The target was a BLUF domain-containing protein from an unclassified Methylophilus. Its binding site spanned one face of a helix and the neighbouring strands.

Target sequence: MKFVLYTSALDQSKYDPSIVSDIIRHARKQNVKHSITGVLLFDGSTFTQYIEGQADGVDRLMEKILLDERHNRVFIITVGATQTRLYDKWELGYIDLTSQASDPKNIISKKDLNVKAFHKLIDRFVVG

Starting antibody Fv: VH: EVQLVESGGGLVKPGGSLKLSCAASGFNFRVRGMSWVRQTPEKRLELVAHIERNGEKTYYPDTVKGRFTISRDNAKNTLYLQMSSLKSEDTAMYYCTRGYFLLYTLQYWGQGTTLTVSS VL: DIVMTQSHKFMSTSVGDRVSITCKASQDIKQFHAWYQQRPGQSPKLLIYSANVRQTGVPDRFTGSGSGTDFTFTISSVQAEDLAVYYCQQAYSAPPTFGGGTKLEIK

The two are predicted to dock like this:
């Protein structure tokens, strides 16, 4: 199996409060279809997402993400091999930092973000 | 099936120009960064041009900057390399390559086309 | 530019042996590292990316390891068809750069 850790930006010109919930609902459906598990953080403007699964399913999902016009500025932080699923009970776990932290945009340090730091960060918050 | 087919190589005199083409099929071309990589007669590999999926950002090493121009036509699934002011050290096999999405990891390589620059 | 160094230009081995090829980066490239195989008369082929992820269709006998500046490519049991030149590459920053290659000869 492999994983991808990536970021993307919400298209602010099309912002509607329901757009984030629609993105998550659609992503959960796609994750079931491709046997993907993972977790997504939202800081109010940026999505940070970890996805894991079989290599072909992960790559098909990445292709769909890059074709999707609802979010942009995709940046792949890292790709790696994994033996097991870390988030096997979640089609997509969701953490809205705007509701769980006083300064959500300062929670994620892009300078130091790696897979270890990301998983440690996830443990601090309630997954919905 | 992923295919990258280069064409346009040949024999050119120093100072001349040549345009390479790469026909791509079997994948979504517009979500992939694309590169030209050359292999010299000494078997050294060098990336000589890179273009991002939307065509707005390009990269060239100093050895070819100002002389080579990469472009893409996402509607035709075609990658191009316009080369001018050619030098003998530009003699190489030129490969069209497809990146792993947005990364410089070169997942697929074409068969190559040969450029020979000889006086 | 980040210089990628493969200290051995040639290595000789036998079918069934374990062989390792090393690559050193001139600065920290984290895990943004790849290995390519070029068999005689063929184009280069990606084997390993992100230091340790096998490309689809690559046999399990090929593995990659390392991070930072020191990277290793290992063939656990060499086959006759593994006669090739092996190149390392950093994919960390522009320009992406390649090592000089290591030719594996099989007796």
């Amino acid at each position: 199996m492999k994983f991808v850790l990536y970021t993307s930006a919400l298209d602010q010109s099309k912002y509607d409060p329901s757009i984030v919930s629609d993105i998550i609902r659609h992503a959960r459906k796609q994750n079931v279809k491709h046997s993907i598990t993972g977790v997504l953080l939202f800081d109010g403007s940026t999505f940070t997402q970890y996805i894991e699964g079989q290599a072909d399913g992960v790559d098909r999902l990445m292709e769909k993400i890059l074709l999707d016009e609802r979010h942009n500025r995709v940046f792949i932080i890292t790709v790696g091999a994994t033996q097991t699923r870390l988030y096997d009970k979640w089609e997509l776990g969701y953490i809205d930092l705007t509701s769980q932290a006083s300064d959500p945009k300062n929670i994620i340090s892009k300078k130091d973000l790696n897979v270890k730091a990301f998983h440690k960060l996830i443990d601090r918050f309630v997954v919905g | 099936e992923v295919q990258l087919v280069e064409s346009g190589g040949g024999l050119v005199k120093p100072g001349g120009s040549l345009k390479l083409s790469c026909a791509a099929s079997g994948f979504n071309f517009r979500v992939r960064g694309m590169s030209w990589v050359r292999q010299t007669p000494e078997k050294r590999l060098e990336l000589v041009a890179h273009i991002e999926r939307n065509g707005e950002k390009t990269y060239y090493p100093d050895t070819v900057k100002g002389r080579f121009t990469i472009s893409r036509d996402n509607a035709k699934n075609t990658l191009y390399l316009q080369m001018s002011s050619l030098k003998s050290e530009d003699t190489a096999m030129y490969y069209c390559t497809r990146g792993y999405f947005l990364l410089y990891t070169l997942q697929y390589w074409g068969q190559g086309t040969t450029l020979t620059v000889s006086s | 530019d980040i210089v990628m160094t493969q200290s051995h230009k040639f290595m000789s081995t036998s079918v069934g042996d374990r062989v390792s090829i090393t690559c050193k980066a001139s600065q920290d490239i984290k895990q943004f590292h790849a290995w390519y195989q070029q068999r005689p008369g063929q184009s280069p082929k990606l084997l390993i990316y992100s230091a340790n992820v096998r490309q689809t269709g690559v046999p399990d006998r090929f593995t990659g390891s390392g991070s930072g500046t020191d990277f290793t490519f290992t063939i656990s049991s060499v086959q006759a068809e593994d006669l090739a030149v092996y190149y390392c590459q950093q994919a960390y920053s522009a320009p992406p750069t390649f090592g000089g290659g290591t030719k594996l000869e099989i007796k």

The prefixes H: and L: mark the binder's heavy and light chains, and unprefixed residues belong to the target. Numbering is sequential along each chain, not by an antibody scheme. All structures and binding outcomes here were computed, and none was measured. Each mutant was made from and compared with the reference, the best design up to that point.

## Mutant 1: L:Val53

The bottom line on threonine in place of L:Val53 was far poorer predicted binding. This CDR-L2 valine had rested against Gly80 and Ala81. Threonine swaps a methyl for a hydroxyl, which may have suited that close contact poorly, but the mutant could not be placed reliably on the target.

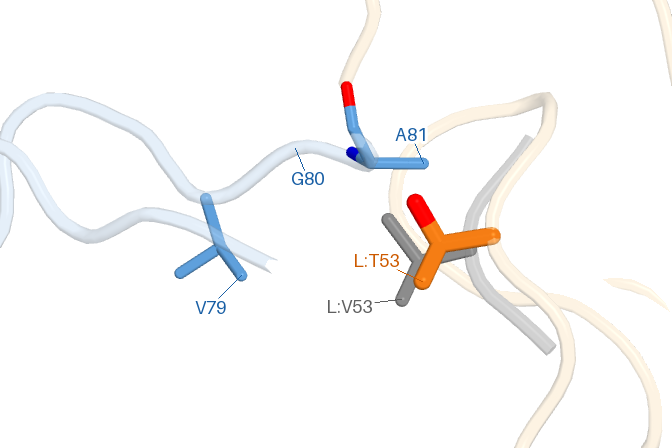
Threonine (orange) in place of L:Val53 (gray), laid onto the reference pose beside target residues Val79, Gly80 and Ala81 (blue). Throughout, dashed lines are the polar contacts of just the one model drawn; the discussion ignores those that don't recur across predictions.

## Mutant 2: H:Asn28

With threonine in place of H:Asn28, predicted affinity stayed about where it was. Both small polar residues lay against Glu63 and hydrogen-bonded to it from CDR-H1. The reference kept asparagine.

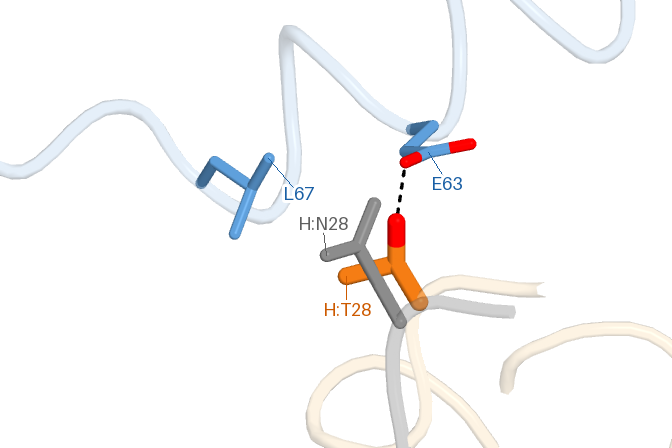
Threonine in place of H:Asn28, with Glu63 and Leu67.

## Mutant 3: H:Arg30

Introduced into the binder, asparagine in place of H:Arg30 roughly conserved the modelled affinity. Arginine's contact with Leu67 disappeared, suggesting that it had contributed little. The change was not kept.

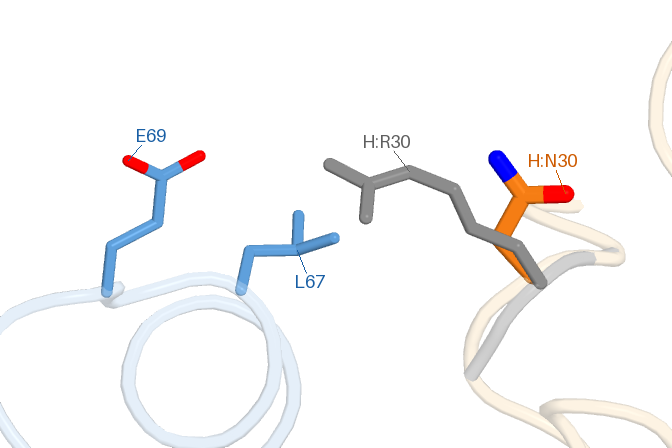
Asparagine in place of H:Arg30, with Leu67 and Glu69.

## Mutant 4: H:Leu102

Predicted affinity for lysine in place of H:Leu102 was classed as compromised. The CDR-H3 leucine had packed against Leu66 and Val74, whereas lysine only hydrogen-bonded to the Val74 backbone. That bond probably did not repay the lost packing and the cost of a charge among nonpolar residues.

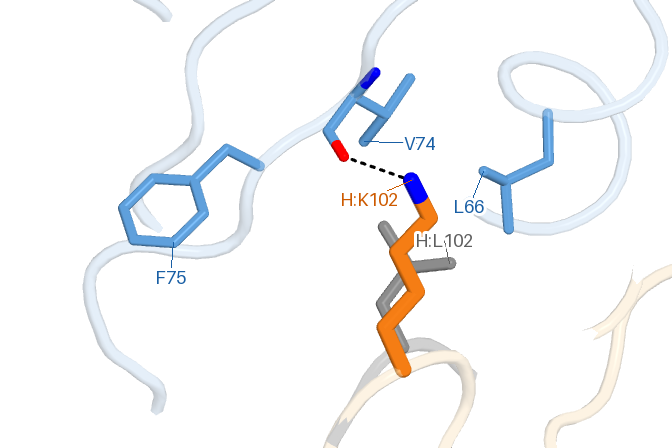
Lysine in place of H:Leu102, with Leu66, Val74 and Phe75.

## Mutant 5: H:Arg30 and H:Tyr100

When phenylalanine was put in place of H:Arg30 and isoleucine in place of H:Tyr100, computed binding weakened sharply. Arginine had touched Leu67, while the CDR-H3 tyrosine had hydrogen-bonded to Lys2 and Asp59 and leaned on Asp59 and Val79. Isoleucine's side chain cannot form those bonds, though with paired changes and no dependable pose, the cause remained open.

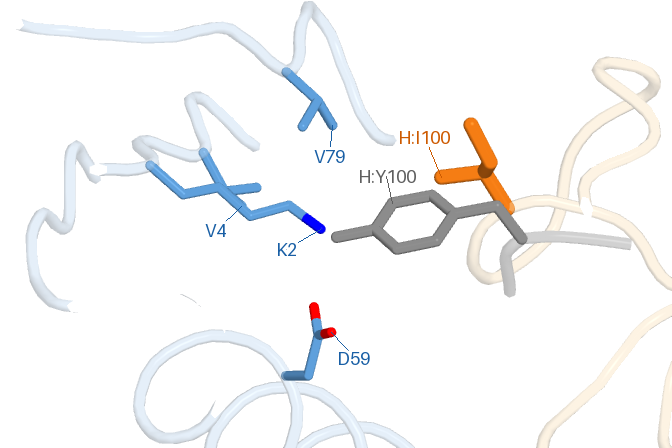
Isoleucine in place of H:Tyr100, with Lys2, Asp59 and Val79.

## Mutant 6: H:Tyr100 and L:Thr56

Glutamate in place of H:Tyr100 and isoleucine in place of L:Thr56 came down to poorer predicted binding. The threonine had only grazed Asp56. Glutamate removed the aromatic ring and may have been repelled by Asp59, but the modelled complex was too uncertain to tell.

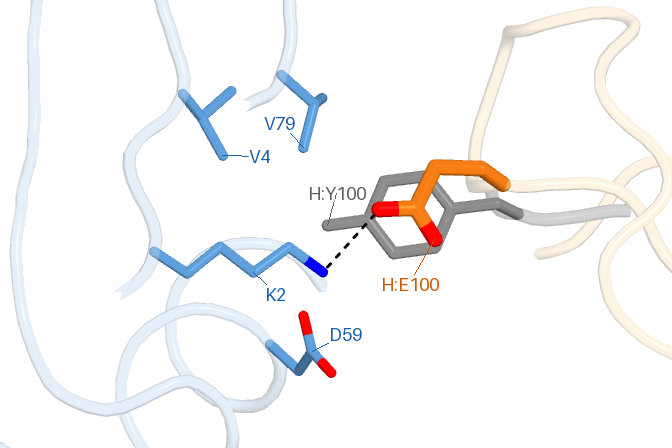
Glutamate in place of H:Tyr100, with Lys2, Asp59 and Val79.

## Mutant 7: H:Arg53, H:Leu102 and H:Leu103

With glutamine in place of H:Arg53, phenylalanine in place of H:Leu102 and isoleucine in place of H:Leu103, predicted affinity fell steeply. The CDR-H2 arginine had held Leu66 through packing and a backbone hydrogen bond, and the leucines had covered Leu66, Val74 and Ile76. Reshaping all three may have spoiled the fit, but no trustworthy pose emerged.

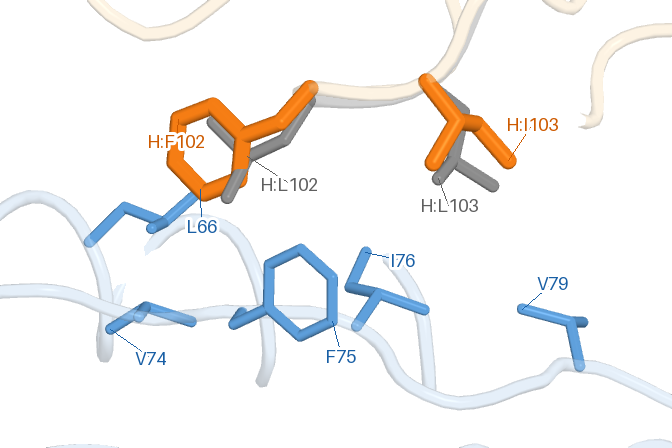
Phenylalanine in place of H:Leu102 and isoleucine in place of H:Leu103, with Leu66, Val74 and Ile76.

## Mutant 8: H:Phe101 and L:Lys30

Introduced together, tryptophan in place of H:Phe101 and leucine in place of L:Lys30 left computed affinity much the same. Tryptophan retained the helix contacts with Asp59, Met62, Glu63 and Leu66, reached Val4, Ile76 and Val79, and hydrogen-bonded to Asp59. Leucine lost a faint contact with Lys111. Despite further gains nearby, CDR-H1 lost packing on the helix, perhaps cancelling any benefit. Neither change was kept.

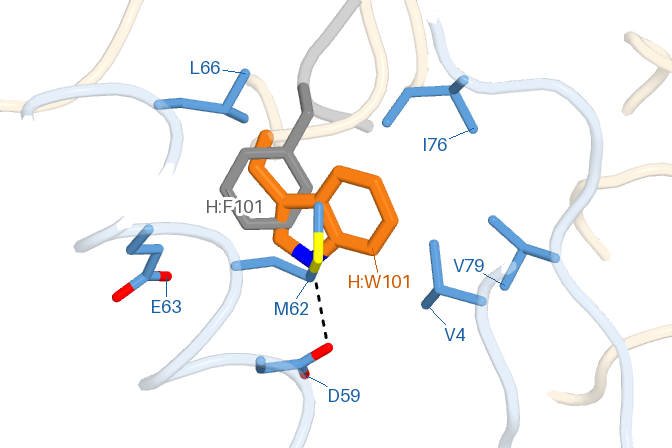
Tryptophan in place of H:Phe101, with Asp59, Met62, Glu63, Leu66 and Ile76.

## Mutant 9: H:Arg32

Tyrosine in place of H:Arg32 put predicted affinity in the improved class. The CDR-H1 arginine had made no lasting contact, whereas tyrosine hydrogen-bonded to Glu63. Its rigid ring probably positioned a donor better than the flexible arginine had. This mutant became the reference.

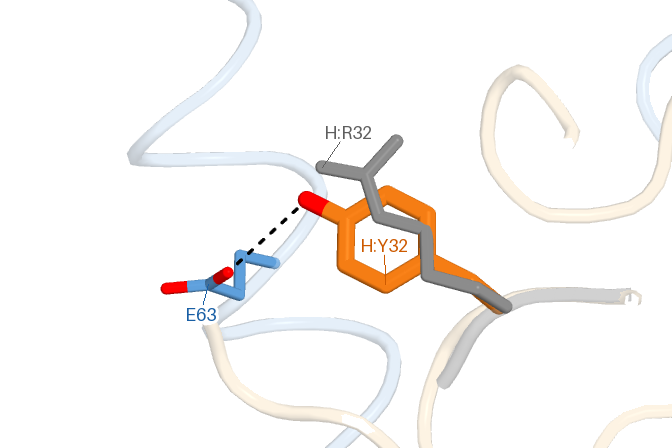
Tyrosine in place of H:Arg32, with Glu63.

## Mutant 10: H:Val31 and H:Glu56

When isoleucine was put in place of both H:Val31 and H:Glu56, modelled binding stayed about the same. H:Ile31 added Glu63 to valine's contacts with Leu66 and Leu67, but H:Asn28 let go of Glu63, and H:Arg30 of Leu67. Neither side chain at H:56, in CDR-H2, engaged the target steadily. The reference stood.

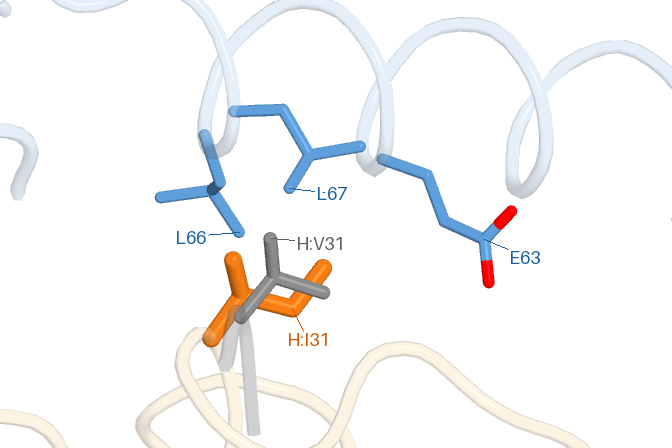
Isoleucine in place of H:Val31, with Glu63, Leu66 and Leu67.

## Mutant 11: H:Arg30 and H:Leu102

The verdict on isoleucine in place of H:Arg30 and tryptophan in place of H:Leu102 was poorer predicted binding. Isoleucine preserved the Leu67 contact, and tryptophan added Phe75 to Leu66, Val74 and Ile76. H:Tyr32 and H:Phe101 gained packing while H:Asn28 and H:Leu103 lost some. Crowding was possible, but the contacts did not clearly explain the decline.

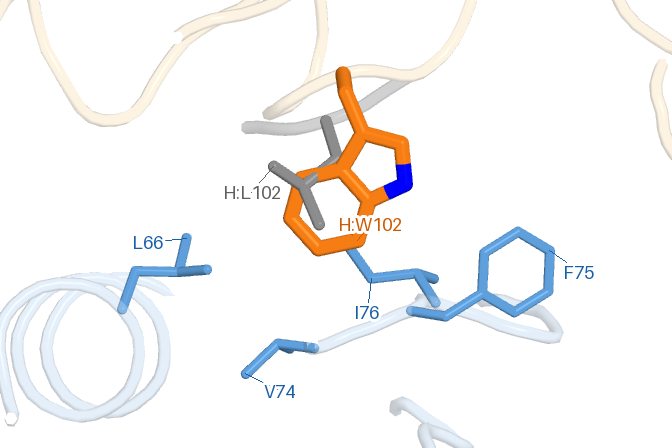
Tryptophan in place of H:Leu102, with Leu66, Val74, Phe75 and Ile76.

## Mutant 12: H:Val31

With isoleucine in place of H:Val31 alone, expected affinity held roughly level. The added Glu63 contact again came with lost packing at H:Asn28 and H:Arg30, and valine was retained. Comparison with mutant 10 suggested that H:Ile56 had done little there.

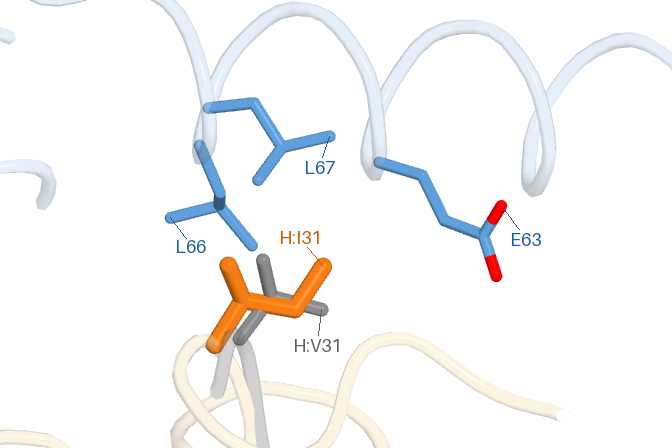
Isoleucine in place of H:Val31, beside Glu63, Leu66 and Leu67.

## Mutant 13: H:Glu56 and H:Leu102

Introduced into the binder, isoleucine in place of H:Glu56 and asparagine in place of H:Leu102 improved the predicted affinity. Asparagine left Leu66 and Val74, lay against Phe75 and Ile76, and hydrogen-bonded to the Ile76 backbone. Nearby, H:Phe101 traded Asp59 for Ile76, and L:Phe32 met Thr78.

Since H:Ile56 made no stable contact and had seemed neutral earlier, asparagine was the likelier cause. Its compact amide could apparently bind the strand backbone without lysine's charge or tryptophan's bulk. Both changes entered the reference.

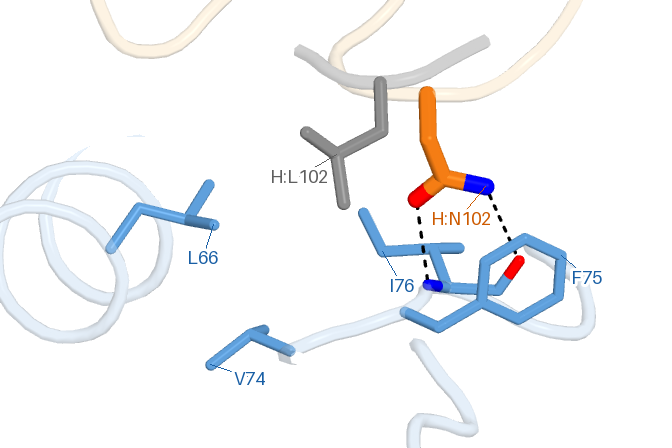
Asparagine in place of H:Leu102, with Leu66, Val74, Phe75 and Ile76.

## Mutant 14: H:Thr105, L:Lys30 and L:Gln31

For isoleucine in place of H:Thr105, aspartate in place of L:Lys30 and histidine in place of L:Gln31, computed affinity was classed as improved. H:Ile105 brushed Val79 from CDR-H3. In CDR-L1, L:Asp30 just reached Asn114, and histidine gave up glutamine's hydrogen bond to Thr78.

H:Leu103 gained packing against Thr78 and Val79, while L:Ser50 lost packing on Val79 and both H:Tyr100 and L:Tyr49 lost their bonds to Lys2. The benefit may have been indirect, and no single change could be credited. All three were carried forward.

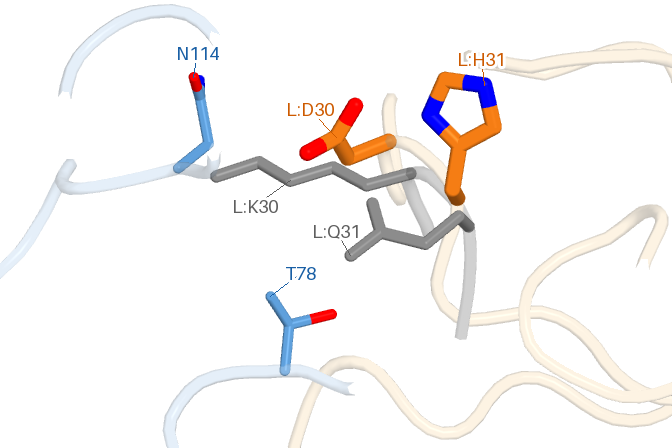
Histidine in place of L:Gln31 and aspartate in place of L:Lys30, with Thr78 and Asn114.

## Mutant 15: H:Tyr32, H:Tyr100 and H:Leu103

When isoleucine was put in place of H:Tyr32, valine in place of H:Tyr100 and proline in place of H:Leu103, predicted binding weakened greatly. The tyrosines had hydrogen-bonded to Glu63 and Asp59, and the leucine had covered Ile76, Thr78 and Val79. Both hydroxyls were gone and proline may have distorted CDR-H3, although no reliable pose was available to show it.

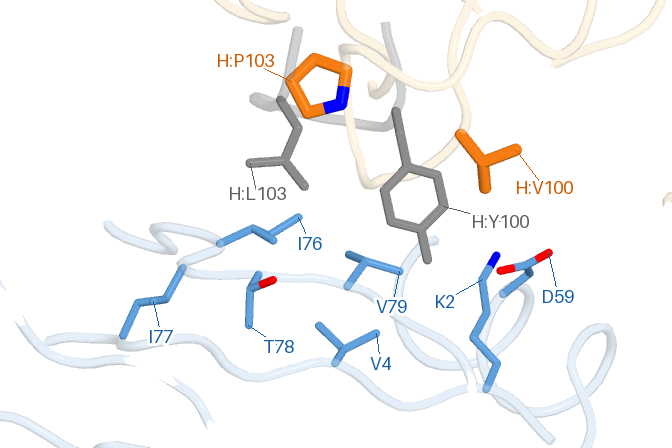
Valine in place of H:Tyr100 and proline in place of H:Leu103, with Asp59, Ile76, Thr78 and Val79.

## Mutant 16: H:Asn28, H:Arg30 and L:Ser93

The upshot of proline in place of H:Asn28, lysine in place of H:Arg30 and threonine in place of L:Ser93 was essentially unaffected modelled binding. Proline exchanged a hydrogen bond to Glu63 for packing against Glu63 and Leu67, lysine still touched Leu67, and L:93 in CDR-L3 remained without a firm contact. None was kept.

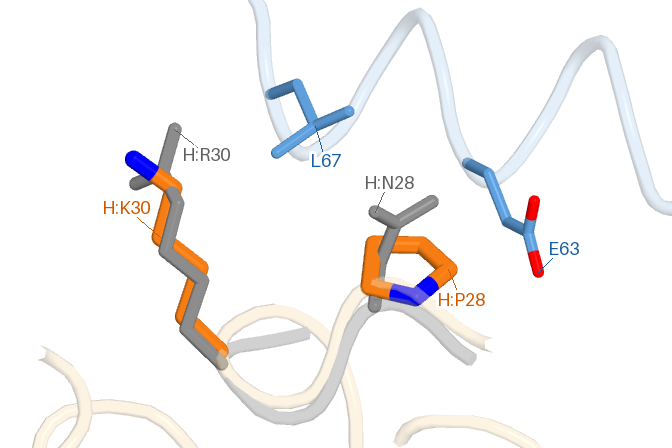
Proline in place of H:Asn28 and lysine in place of H:Arg30, with Glu63 and Leu67.

## What the predictions favored

Mutant 14 was the best design, predicted to bind far better than the start and with a confidently modelled interface. It carried H:Tyr32, H:Ile56, H:Asn102, H:Ile105, L:Asp30 and L:His31.

Final sequence: VH: EVQLVESGGGLVKPGGSLKLSCAASGFNFRVYGMSWVRQTPEKRLELVAHIERNGIKTYYPDTVKGRFTISRDNAKNTLYLQMSSLKSEDTAMYYCTRGYFNLYILQYWGQGTTLTVSS VL: DIVMTQSHKFMSTSVGDRVSITCKASQDIDHFHAWYQQRPGQSPKLLIYSANVRQTGVPDRFTGSGSGTDFTFTISSVQAEDLAVYYCQQAYSAPPTFGGGTKLEIK

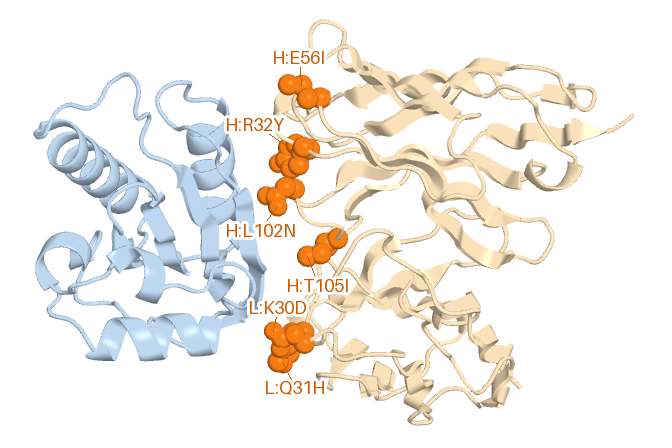
The final complex, with the target pale blue, the binder pale orange and side chains that differ from the start as orange spheres.

Along the helix, the predictions favored tyrosines at H:32 and H:100, bonding to the acidic Glu63 and Asp59, and an aromatic residue at H:101 over Met62 and Leu66. Valine or isoleucine at H:31 covered Leu66 and Leu67, and H:Arg53 held the Leu66 backbone. Along the strand, they favored a small neutral amide at H:102, with nonpolar packing from H:Leu103 and L:Val53 around the bond from L:Ser50 to the Val79 backbone. H:28, H:30 and H:56 tolerated substitution, and extra contacts from larger side chains did not by themselves help.

The clearest things to avoid were polar threonine at L:53 and charged lysine at H:102. Aromatic bulk at H:102 and replacement of H:Tyr100 or H:Leu103 also accompanied weaker predicted binding, although these were tested only alongside other changes.